# Tuning an antibody against TIM9, swap by swap

The target was mitochondrial import inner membrane translocase subunit TIM9, from Gibberella zeae.

Target sequence: MDMLSAAEQRTLEQRMQKRQVKEFMGAFGGLVEHCFMSCVDDFTSKAISNRESGCINRCVQKWMASQQRISDRFQEHNAQLTAQMNK

Starting antibody Fv, numbered sequentially along each chain: VH: QVQLVQSGAEVKKPGASVKVSCKASGYDLIVYFIHWVRQAPGQGLEWMGRINPIAGVTKYAPRLQDRVTMTRDTSTSTVYMELSSLRSEDTAVYYCARSLFLPFYYLSELDYWGQGTTVTVSS VL: DVVMTQSPLSLPVTLGQPASISCKSSQSLTNLNGSNGLNWFQQRPGQSPRRLIYKASIRASGVPDRFSGSGSGTDFTLKISRVEAEDVGVYYCMQSLAWPLTFGQGTRLEIK

Folding the sequences together gives this model.
């Protein structure tokens, strides 16, 4: 498995990207469900109120921002380590 | 059909600000950054910064961080780049472009680009 | 900032002949996972840039197979096996290992 053609490498990269996106979309769905249960109290109404929708949006944005900041810090450390290793 | 559609050309005087929009469609915004890249006449490409259009988290090029602000409106799938204290050397075509973002898996490959917005700064 | 240096800056080529563009970085672009954060773009006259190659050697979807990328670490090459009239434009390399993202100066490919 050490030698792949250019076409095989492209296929593997595309499949890896699709799998990673699928896993993230599943996690995102769980986040939305969490925020929905956290923000919606009235189950007698079919429609989500403007207040409830705003709450859900803020909840999602907060979690995504936290995830982004953690990911950025990890990426910064990896870049520093890579530069040190390649010296 | 991935599309990044930008606002129209702008003519500004030195010292003013410009705000360029980039409306995204045809893909799931939650897994992509939007970047801004500019190109002065007859010159190369300069990366200005990027934004996560869901989280709103930004990173700016150090040369521009005092003058650039990137924002988004998730309800319209639109990202904005505002450049303040304009100078004649800010005359350029401004592009938005996307890159795949997943936590702990950044590609930053700018796979689709907007059509460009010409900003002219002249007295 | 990572400095990206392209050569040549101007590349006149006869139709049907190969072309080769060099890109060199001021630091290694190899990630911890072994991939290289090096990308190639084509900008045809009057158009937006278009991605050709990512991770140094992986051709983007819809890019003709006459385009190929190679290299690792600090030295990278874009090759066009047989130049066609539609290949006229400016080619840029870009590193995506470190922030800020940085581009080479561009190589203008022209048909002589």

Every structure and binding outcome here was predicted by a model, and none was measured in the lab.

## 1. H:F104->I, H:S108->N and L:L32->I

The first variant changed both the heavy (H:) and light (L:) chains; target residues carry no prefix. In CDR-H3, H:F104 lay against F74 and H:S108 had no lasting partner. In CDR-L1, L:L32 touched N78 and L81.

The trio was predicted to diminish binding, so the starting design remained the current lead. The modelled complex was too uncertain to show why.

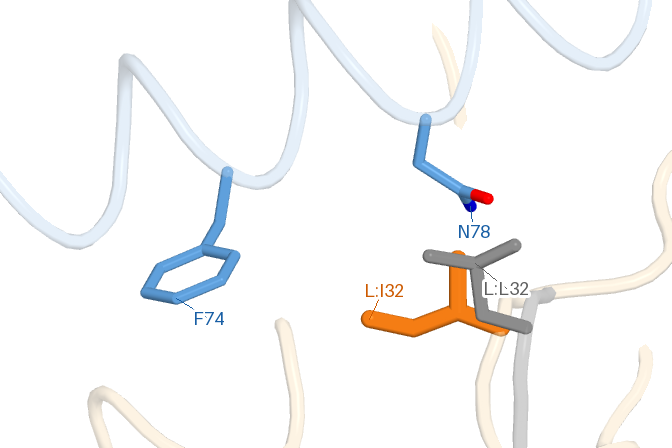
L:L32->I near F74 and N78, with the old binder laid onto the new pose, the old side chain gray, the new one orange and target residues blue. The close-ups each come from a single predicted structure, whose polar contacts are dashed; some don't hold up in repeat predictions, and the text doesn't count them.

## 2. H:F104->I

This swap alone replaced the aromatic ring resting on F74 with a smaller, branched side chain.

It was predicted to diminish binding and was dropped. Isoleucine still reached F74 and added a backbone hydrogen bond to S71, but the H:K59 salt bridge to E76 and light-chain packing on E13 disappeared. Those distant losses may have outweighed the local gain.

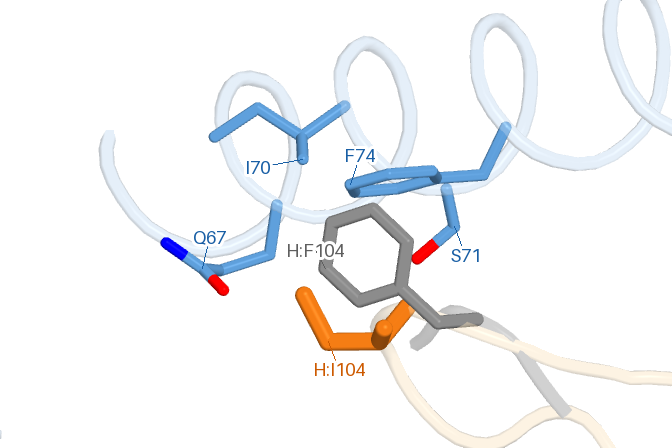
H:F104->I among Q67, I70, S71 and F74.

## 3. H:P103->G, L:T30->V and L:L32->I

H:P103 in CDR-H3 sat against F24 and Q67. In CDR-L1, L:T30 grazed T82 and N86, while L:L32 met N78 and L81.

Predicted binding diminished, and the current lead stayed. No reliable pose emerged. Trading rigid proline for flexible glycine may have loosened the loop, though that swap was never tested alone.

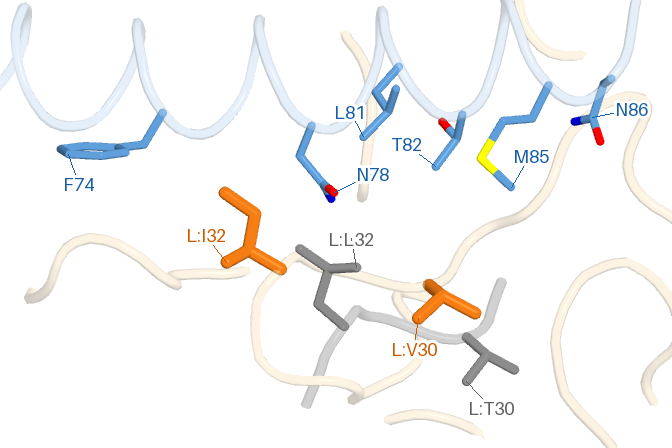
L:L32->I and L:T30->V beside N78, L81, T82 and N86.

## 4. H:F33->L and L:L32->I

The ring of H:F33 in CDR-H1 leaned on Q68, and L:L32 lay along N78 and L81.

This pair was predicted to boost binding greatly and became the current lead. Both new residues kept the old partners. Meanwhile, H:R50 gained packing and a hydrogen bond with Q68, and H:F101 reached Q67. A smaller residue at H:33 plausibly let its neighbours close in, but neither swap can take sole credit.

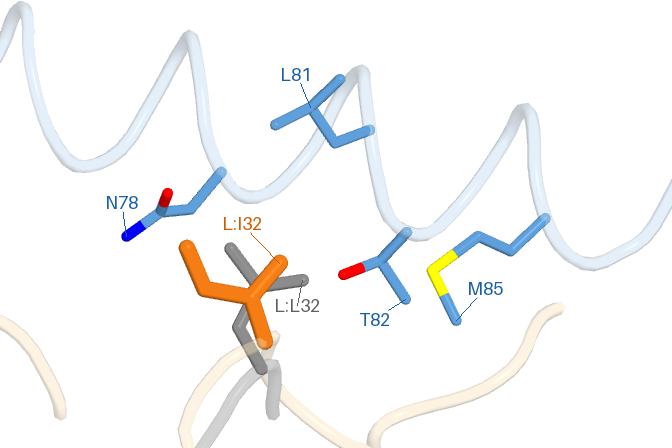
L:L32->I beside N78, L81, T82 and M85.

## 5. H:L102->W

H:L102 in CDR-H3 nestled against Q20, V21 and F24.

Tryptophan there was predicted to diminish binding, so leucine stayed. The larger ring kept those partners and added E23, but H:L33 and H:R50 lost their hold on Q68, and H:K59 drew near the like-charged R73. The extra bulk may have nudged the heavy chain out of position.

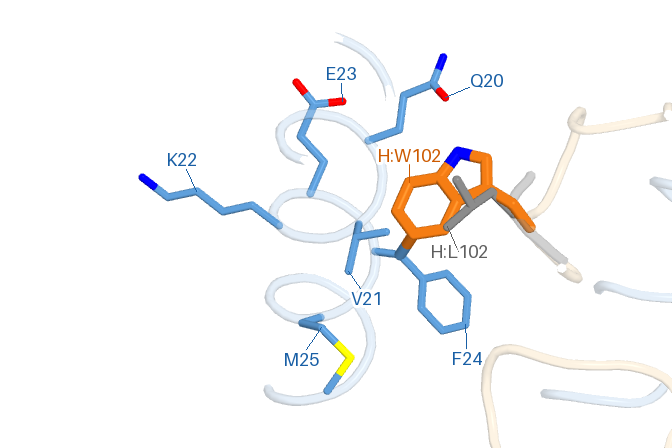
H:L102->W against Q20, V21, E23 and F24.

## 6. H:L102->W and H:Y106->G

The same leucine swap came with removal of the H:Y106 side chain. That CDR-H3 tyrosine touched F74 and Q75, hydrogen-bonding to N78 and, through its backbone, to Q75.

The variant was set aside because predicted binding diminished. Tryptophan now touched only E23 and F24, and glycine hardly reached Q75. Thinner packing at both sites was a likely cause.

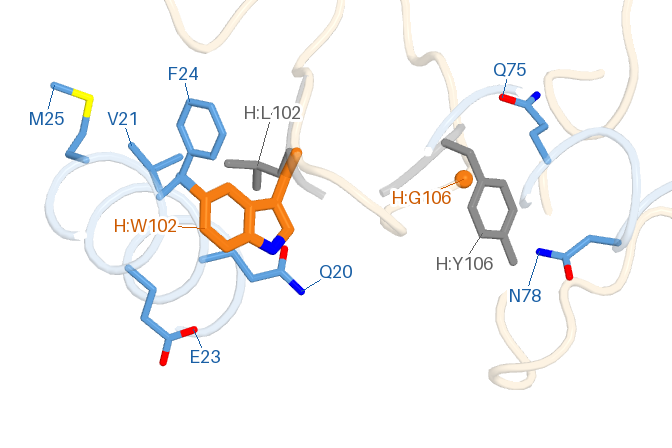
H:L102->W and H:Y106->G with E23, F24, Q75 and N78.

## 7. H:A55->W, L:K55->Y and L:A98->N

H:A55 in CDR-H2 fitted against M64 and A65. L:K55 in CDR-L2 formed a salt bridge with E13, and L:A98 in CDR-L3 brushed Q75 and A79.

These swaps were predicted to diminish binding sharply, and none was kept. With no trustworthy pose, the cause remained a guess: tryptophan may not have fitted where alanine sat so close to a helix, and tyrosine could not replace lysine's charge.

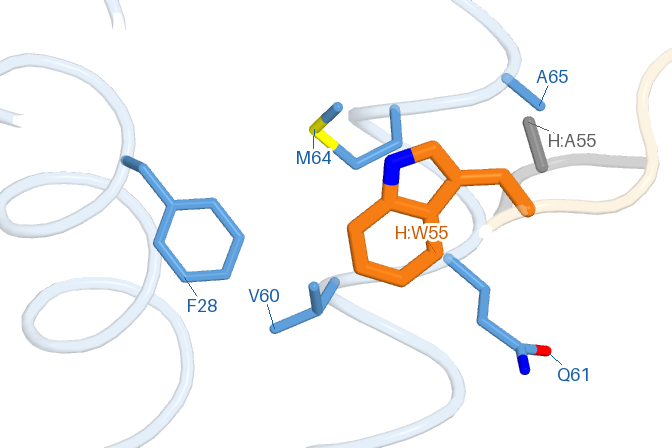
H:A55->W near F28, Q61, M64 and A65.

## 8. L:S28->A

L:S28 in CDR-L1 made a backbone hydrogen bond to N86, near the target's C-terminus.

Removing its hydroxyl left predicted binding about the same, and the current lead stood. Alanine rested on N86, L:I32 exchanged N78 for M85, and L:T30 lost a backbone hydrogen bond to T82. Contacts at this edge seemed easy to trade.

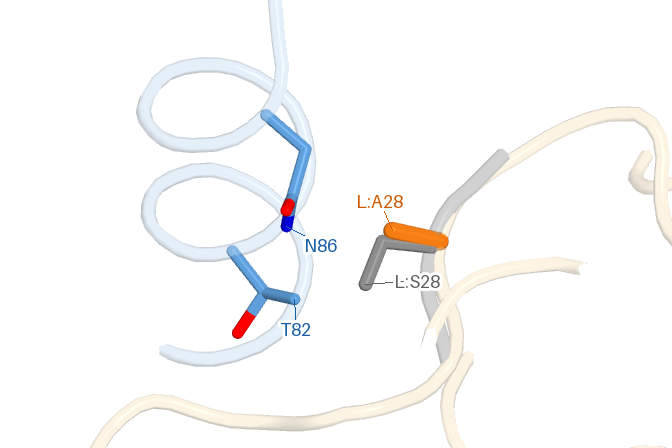
L:S28->A beside T82 and N86.

## 9. L:S28->Y and L:Y54->M

Here the serine beside N86 became a large aromatic, while framework residue L:Y54, which lay against E13, became methionine.

Predicted binding barely moved, so neither swap was carried forward. The new tyrosine spread over T82, M85 and N86 and kept the backbone bond, whereas methionine only skimmed E13. Gains and losses may have cancelled, or both sites may have mattered little.

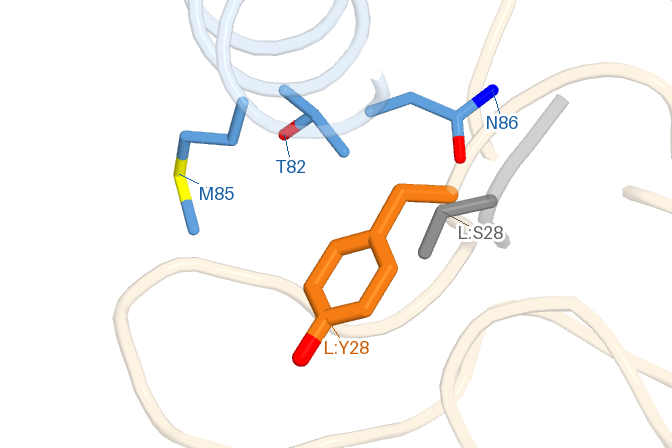
L:S28->Y alongside T82, M85 and N86.

## 10. H:F101->Y, H:P103->S and L:I32->S

In CDR-H3, H:F101 touched M64, Q67, Q68 and S71, and H:P103 touched F24. L:I32 lay on N78 and L81.

Making all three more polar was predicted to diminish binding, leaving the current lead in place. Tyrosine retained only Q68 and S71, H:S103 traded F24 for a backbone hydrogen bond to S71, and L:S32 had no stable partner. New polar contacts apparently did not repay the lost hydrophobic packing.

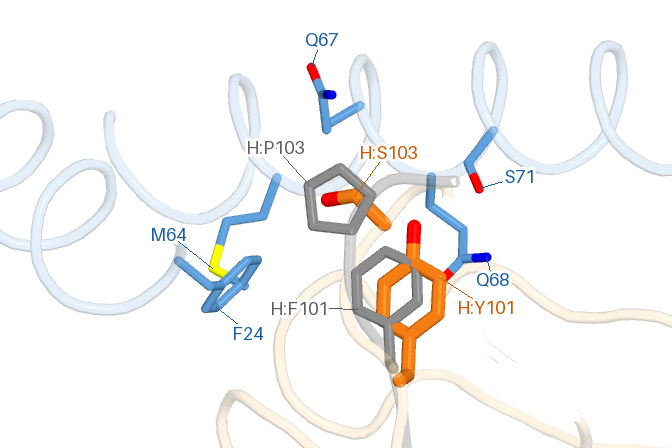
H:F101->Y and H:P103->S with F24, M64, Q68 and S71.

## 11. H:S108->N and L:W99->L

H:S108 had no regular contact with the target, while L:W99 in CDR-L3 rested against Q75.

Together the swaps were predicted to diminish binding and were discarded. Neither new side chain held onto the target, and H:L33 and H:R50 slipped from Q68. Losing the broad tryptophan ring may have unsettled this arrangement.

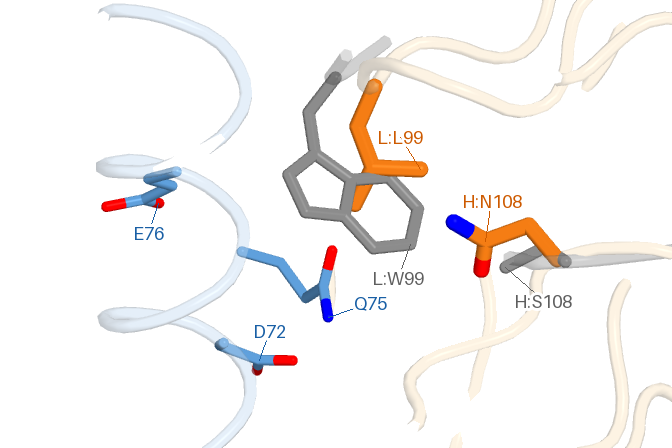
L:W99->L and H:S108->N near D72, Q75 and E76.

## 12. H:F101->S and L:W99->R

This variant replaced two aromatics: H:F101, against M64, Q67, Q68 and S71, and L:W99, against Q75.

Binding was predicted to hold roughly steady, and the current lead was retained. Arginine still lay along Q75, but serine scarcely met Q68, and H:L33 and H:R50 lost that residue too. Gains elsewhere, including an L:N31 hydrogen bond to N78, did not clearly explain such tolerance.

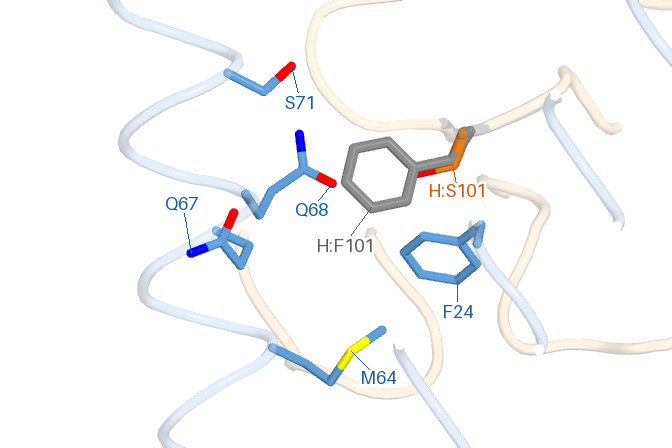
H:F101->S near M64, Q67, Q68 and S71.

## 13. H:I30->V and L:W99->L

H:I30 in CDR-H1 covered the hydrophobic M25 and F28, and L:W99 covered Q75.

Shrinking both diminished predicted binding, so they stayed as they were. Valine kept its partners and added M64, while leucine made only glancing contact with Q75. The Q68 contacts of H:L33 and H:R50 vanished as in variant 11, casting suspicion on the shared L:W99->L.

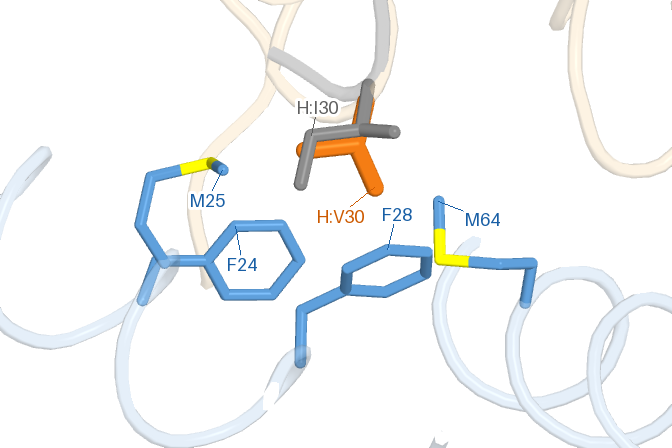
H:I30->V among F24, M25, F28 and M64.

## 14. H:F104->I and L:R59->Q

H:F104 touched F74. L:R59 in CDR-L2 pressed against R10, putting positive charges side by side.

The combination was predicted to boost binding and took over as the current lead. Isoleucine stayed on F74, glutamine hydrogen-bonded to R10, and H:Y106 shifted toward Q68, S71 and D72. Relief of charge repulsion was the likeliest reason, since H:F104->I alone had hurt, although that test used the starting design.

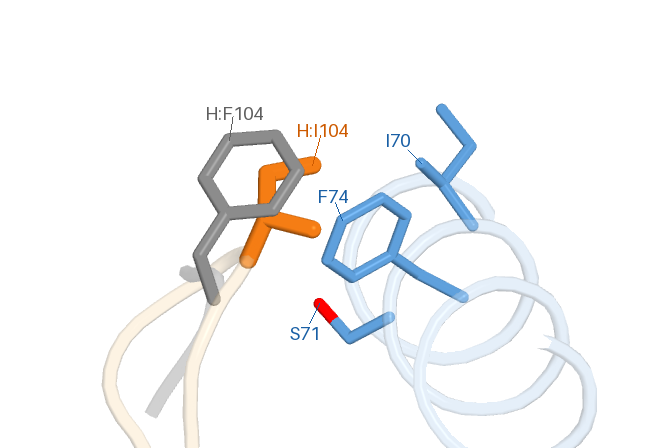
H:F104->I beside I70, S71 and F74.

## 15. H:S108->N

H:S108, still without a steady partner, was now swapped on its own.

Asparagine was predicted to boost binding slightly and joined the current lead. It only brushed Q75, but H:V31 gained M25 and H:F101 gained F24 and M64, while H:Y106 gave up its recent contacts. The benefit probably came indirectly, from a resettled loop.

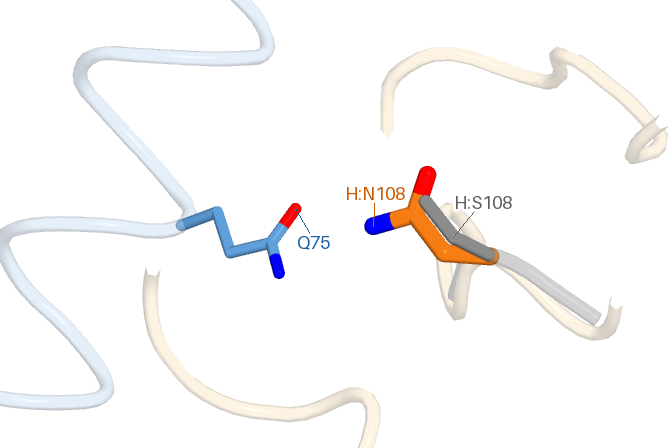
H:S108->N near Q75.

## 16. H:L33->N, H:L107->N and L:L101->R

Three leucines became polar or charged. H:L33 touched Q68, whereas H:L107 in CDR-H3 and L:L101 in CDR-L3 had no persistent target contact.

A slight boost in predicted binding made this the current lead. H:N33 hydrogen-bonded to Q68 and L:R101 to Q75, while H:N107 stayed unengaged. H:Y106 turned to E13 and Q17. Glutamine amides welcome hydrogen-bond partners, which may explain the gain, though no swap was isolated.

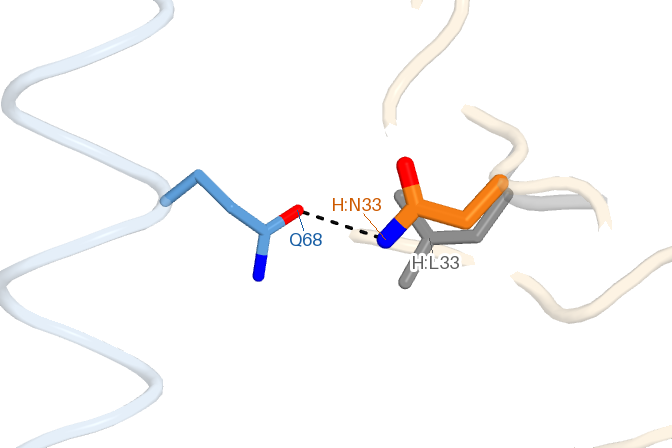
H:L33->N next to Q68.

## 17. L:W99->L

The tryptophan against Q75 became leucine, this time with no accompanying swap.

Predicted binding was essentially unchanged, and tryptophan was kept. Leucine hardly reached Q75, and H:Y105 and L:R101 lost it, but new packing appeared on V21, M25 and D72. That may have compensated. Any need for tryptophan in variants 11 and 13 apparently depended on the surrounding sequence.

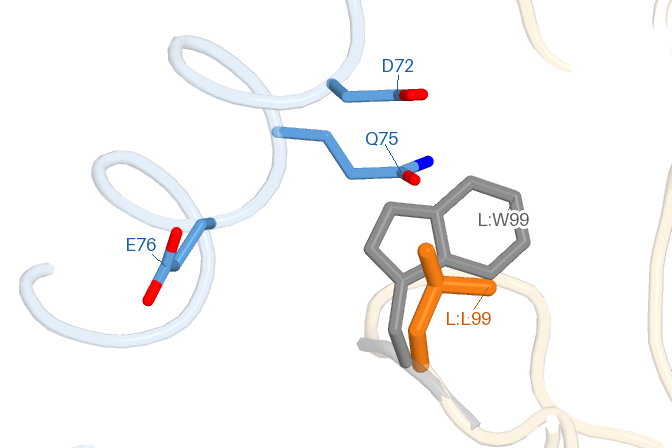
L:W99->L near D72, Q75 and E76.

## 18. H:L102->M and L:K55->Y

H:L102 sat on Q20, V21 and F24, and L:K55 paired its positive charge with E13.

The swaps were predicted to diminish binding and were not adopted. Methionine preserved leucine's contacts. Tyrosine still touched E13 but could form no salt bridge, and H:Y106 let go of E13 and Q17. The missing charge pair was the more plausible cause.

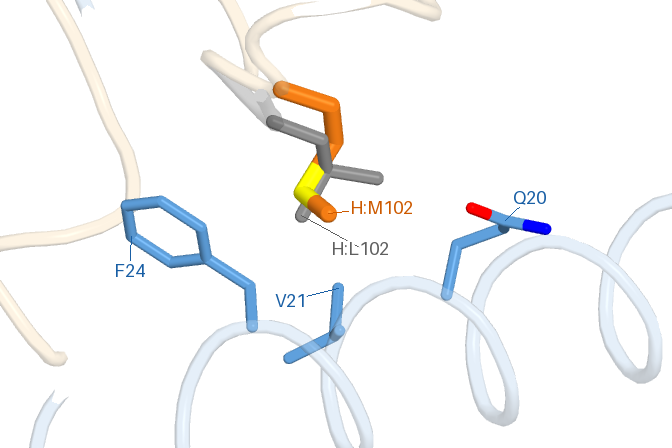
H:L102->M against Q20, V21 and F24.

## 19. H:Y106->K, L:K55->H and L:S57->Y

H:Y106 hydrogen-bonded to E13 and lay on Q17. In CDR-L2, L:K55 held the E13 salt bridge and L:S57 grazed Q9.

Predicted binding diminished slightly, so the current lead stood. H:K106 found no steady partner, histidine only skimmed E13, and tyrosine still merely grazed Q9. A looser hold on E13 probably accounted for the dip, as histidine is shorter than lysine and mostly uncharged.

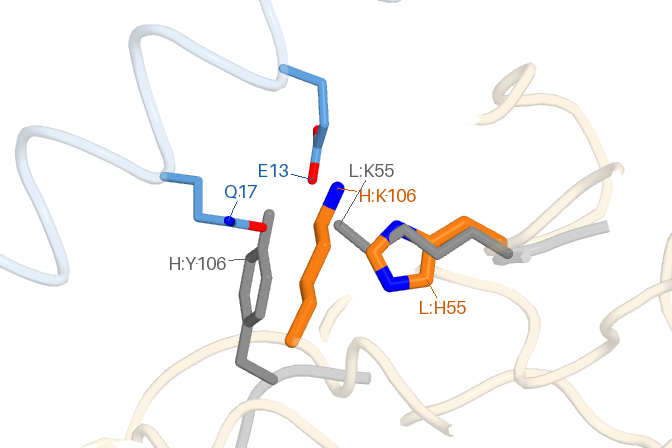
H:Y106->K and L:K55->H with E13 and Q17.

## The overall best design

Variant 16 was the best, predicted to bind far better than the start. It carried H:F33->N (by way of leucine), H:F104->I, H:L107->N, H:S108->N, L:L32->I, L:R59->Q and L:L101->R, and its interface was modelled with confidence.

Final sequence: VH: QVQLVQSGAEVKKPGASVKVSCKASGYDLIVYNIHWVRQAPGQGLEWMGRINPIAGVTKYAPRLQDRVTMTRDTSTSTVYMELSSLRSEDTAVYYCARSLFLPIYYNNELDYWGQGTTVTVSS VL: DVVMTQSPLSLPVTLGQPASISCKSSQSLTNINGSNGLNWFQQRPGQSPRRLIYKASIQASGVPDRFSGSGSGTDFTLKISRVEAEDVGVYYCMQSLAWPRTFGQGTRLEIK

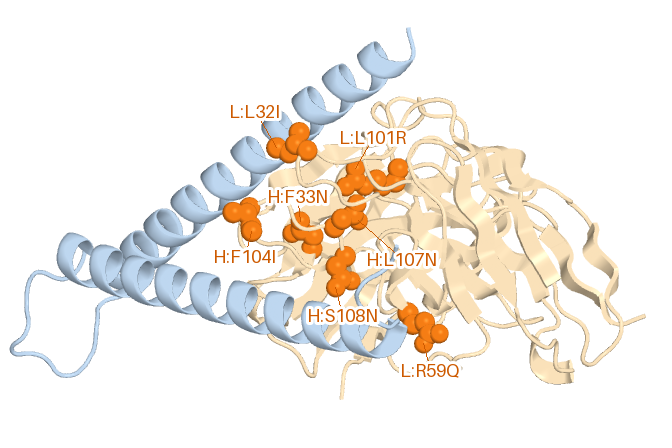
The whole final complex, with the target pale blue, the binder pale orange and side chains that differ from the start as orange spheres.

## What TIM9 wants from a binder

The predictions favored compact hydrophobic side chains against V21, F24, M25, F28, M64 and A65. H:I30, H:V31, H:I54, H:A55, H:L102 and H:P103 covered that surface. Tryptophan at H:102 diminished predicted binding, as did combinations that enlarged H:A55 or removed the H:103 proline.

On the polar surface, the favored designs had leucine or asparagine at H:33 beside Q68, arginine at L:101 bonding to Q75, and isoleucine at L:32 against N78, though each arrived alongside other swaps.

The predictions also favored matched charges: lysine at L:55 opposite E13, and neutral glutamine at L:59 in place of an arginine crowding R10. Every variant that replaced L:K55 fared worse, always with other changes present. H:R50 and H:K59, never swapped, supplied salt bridges to D72 and E76.

L:S28 tolerated change, as did H:F101 and L:W99 in some settings, so a long list of contacts did not make a residue essential. The models argued chiefly against extra bulk on the hydrophobic patch, loss of the E13 salt bridge and positive charge beside R10.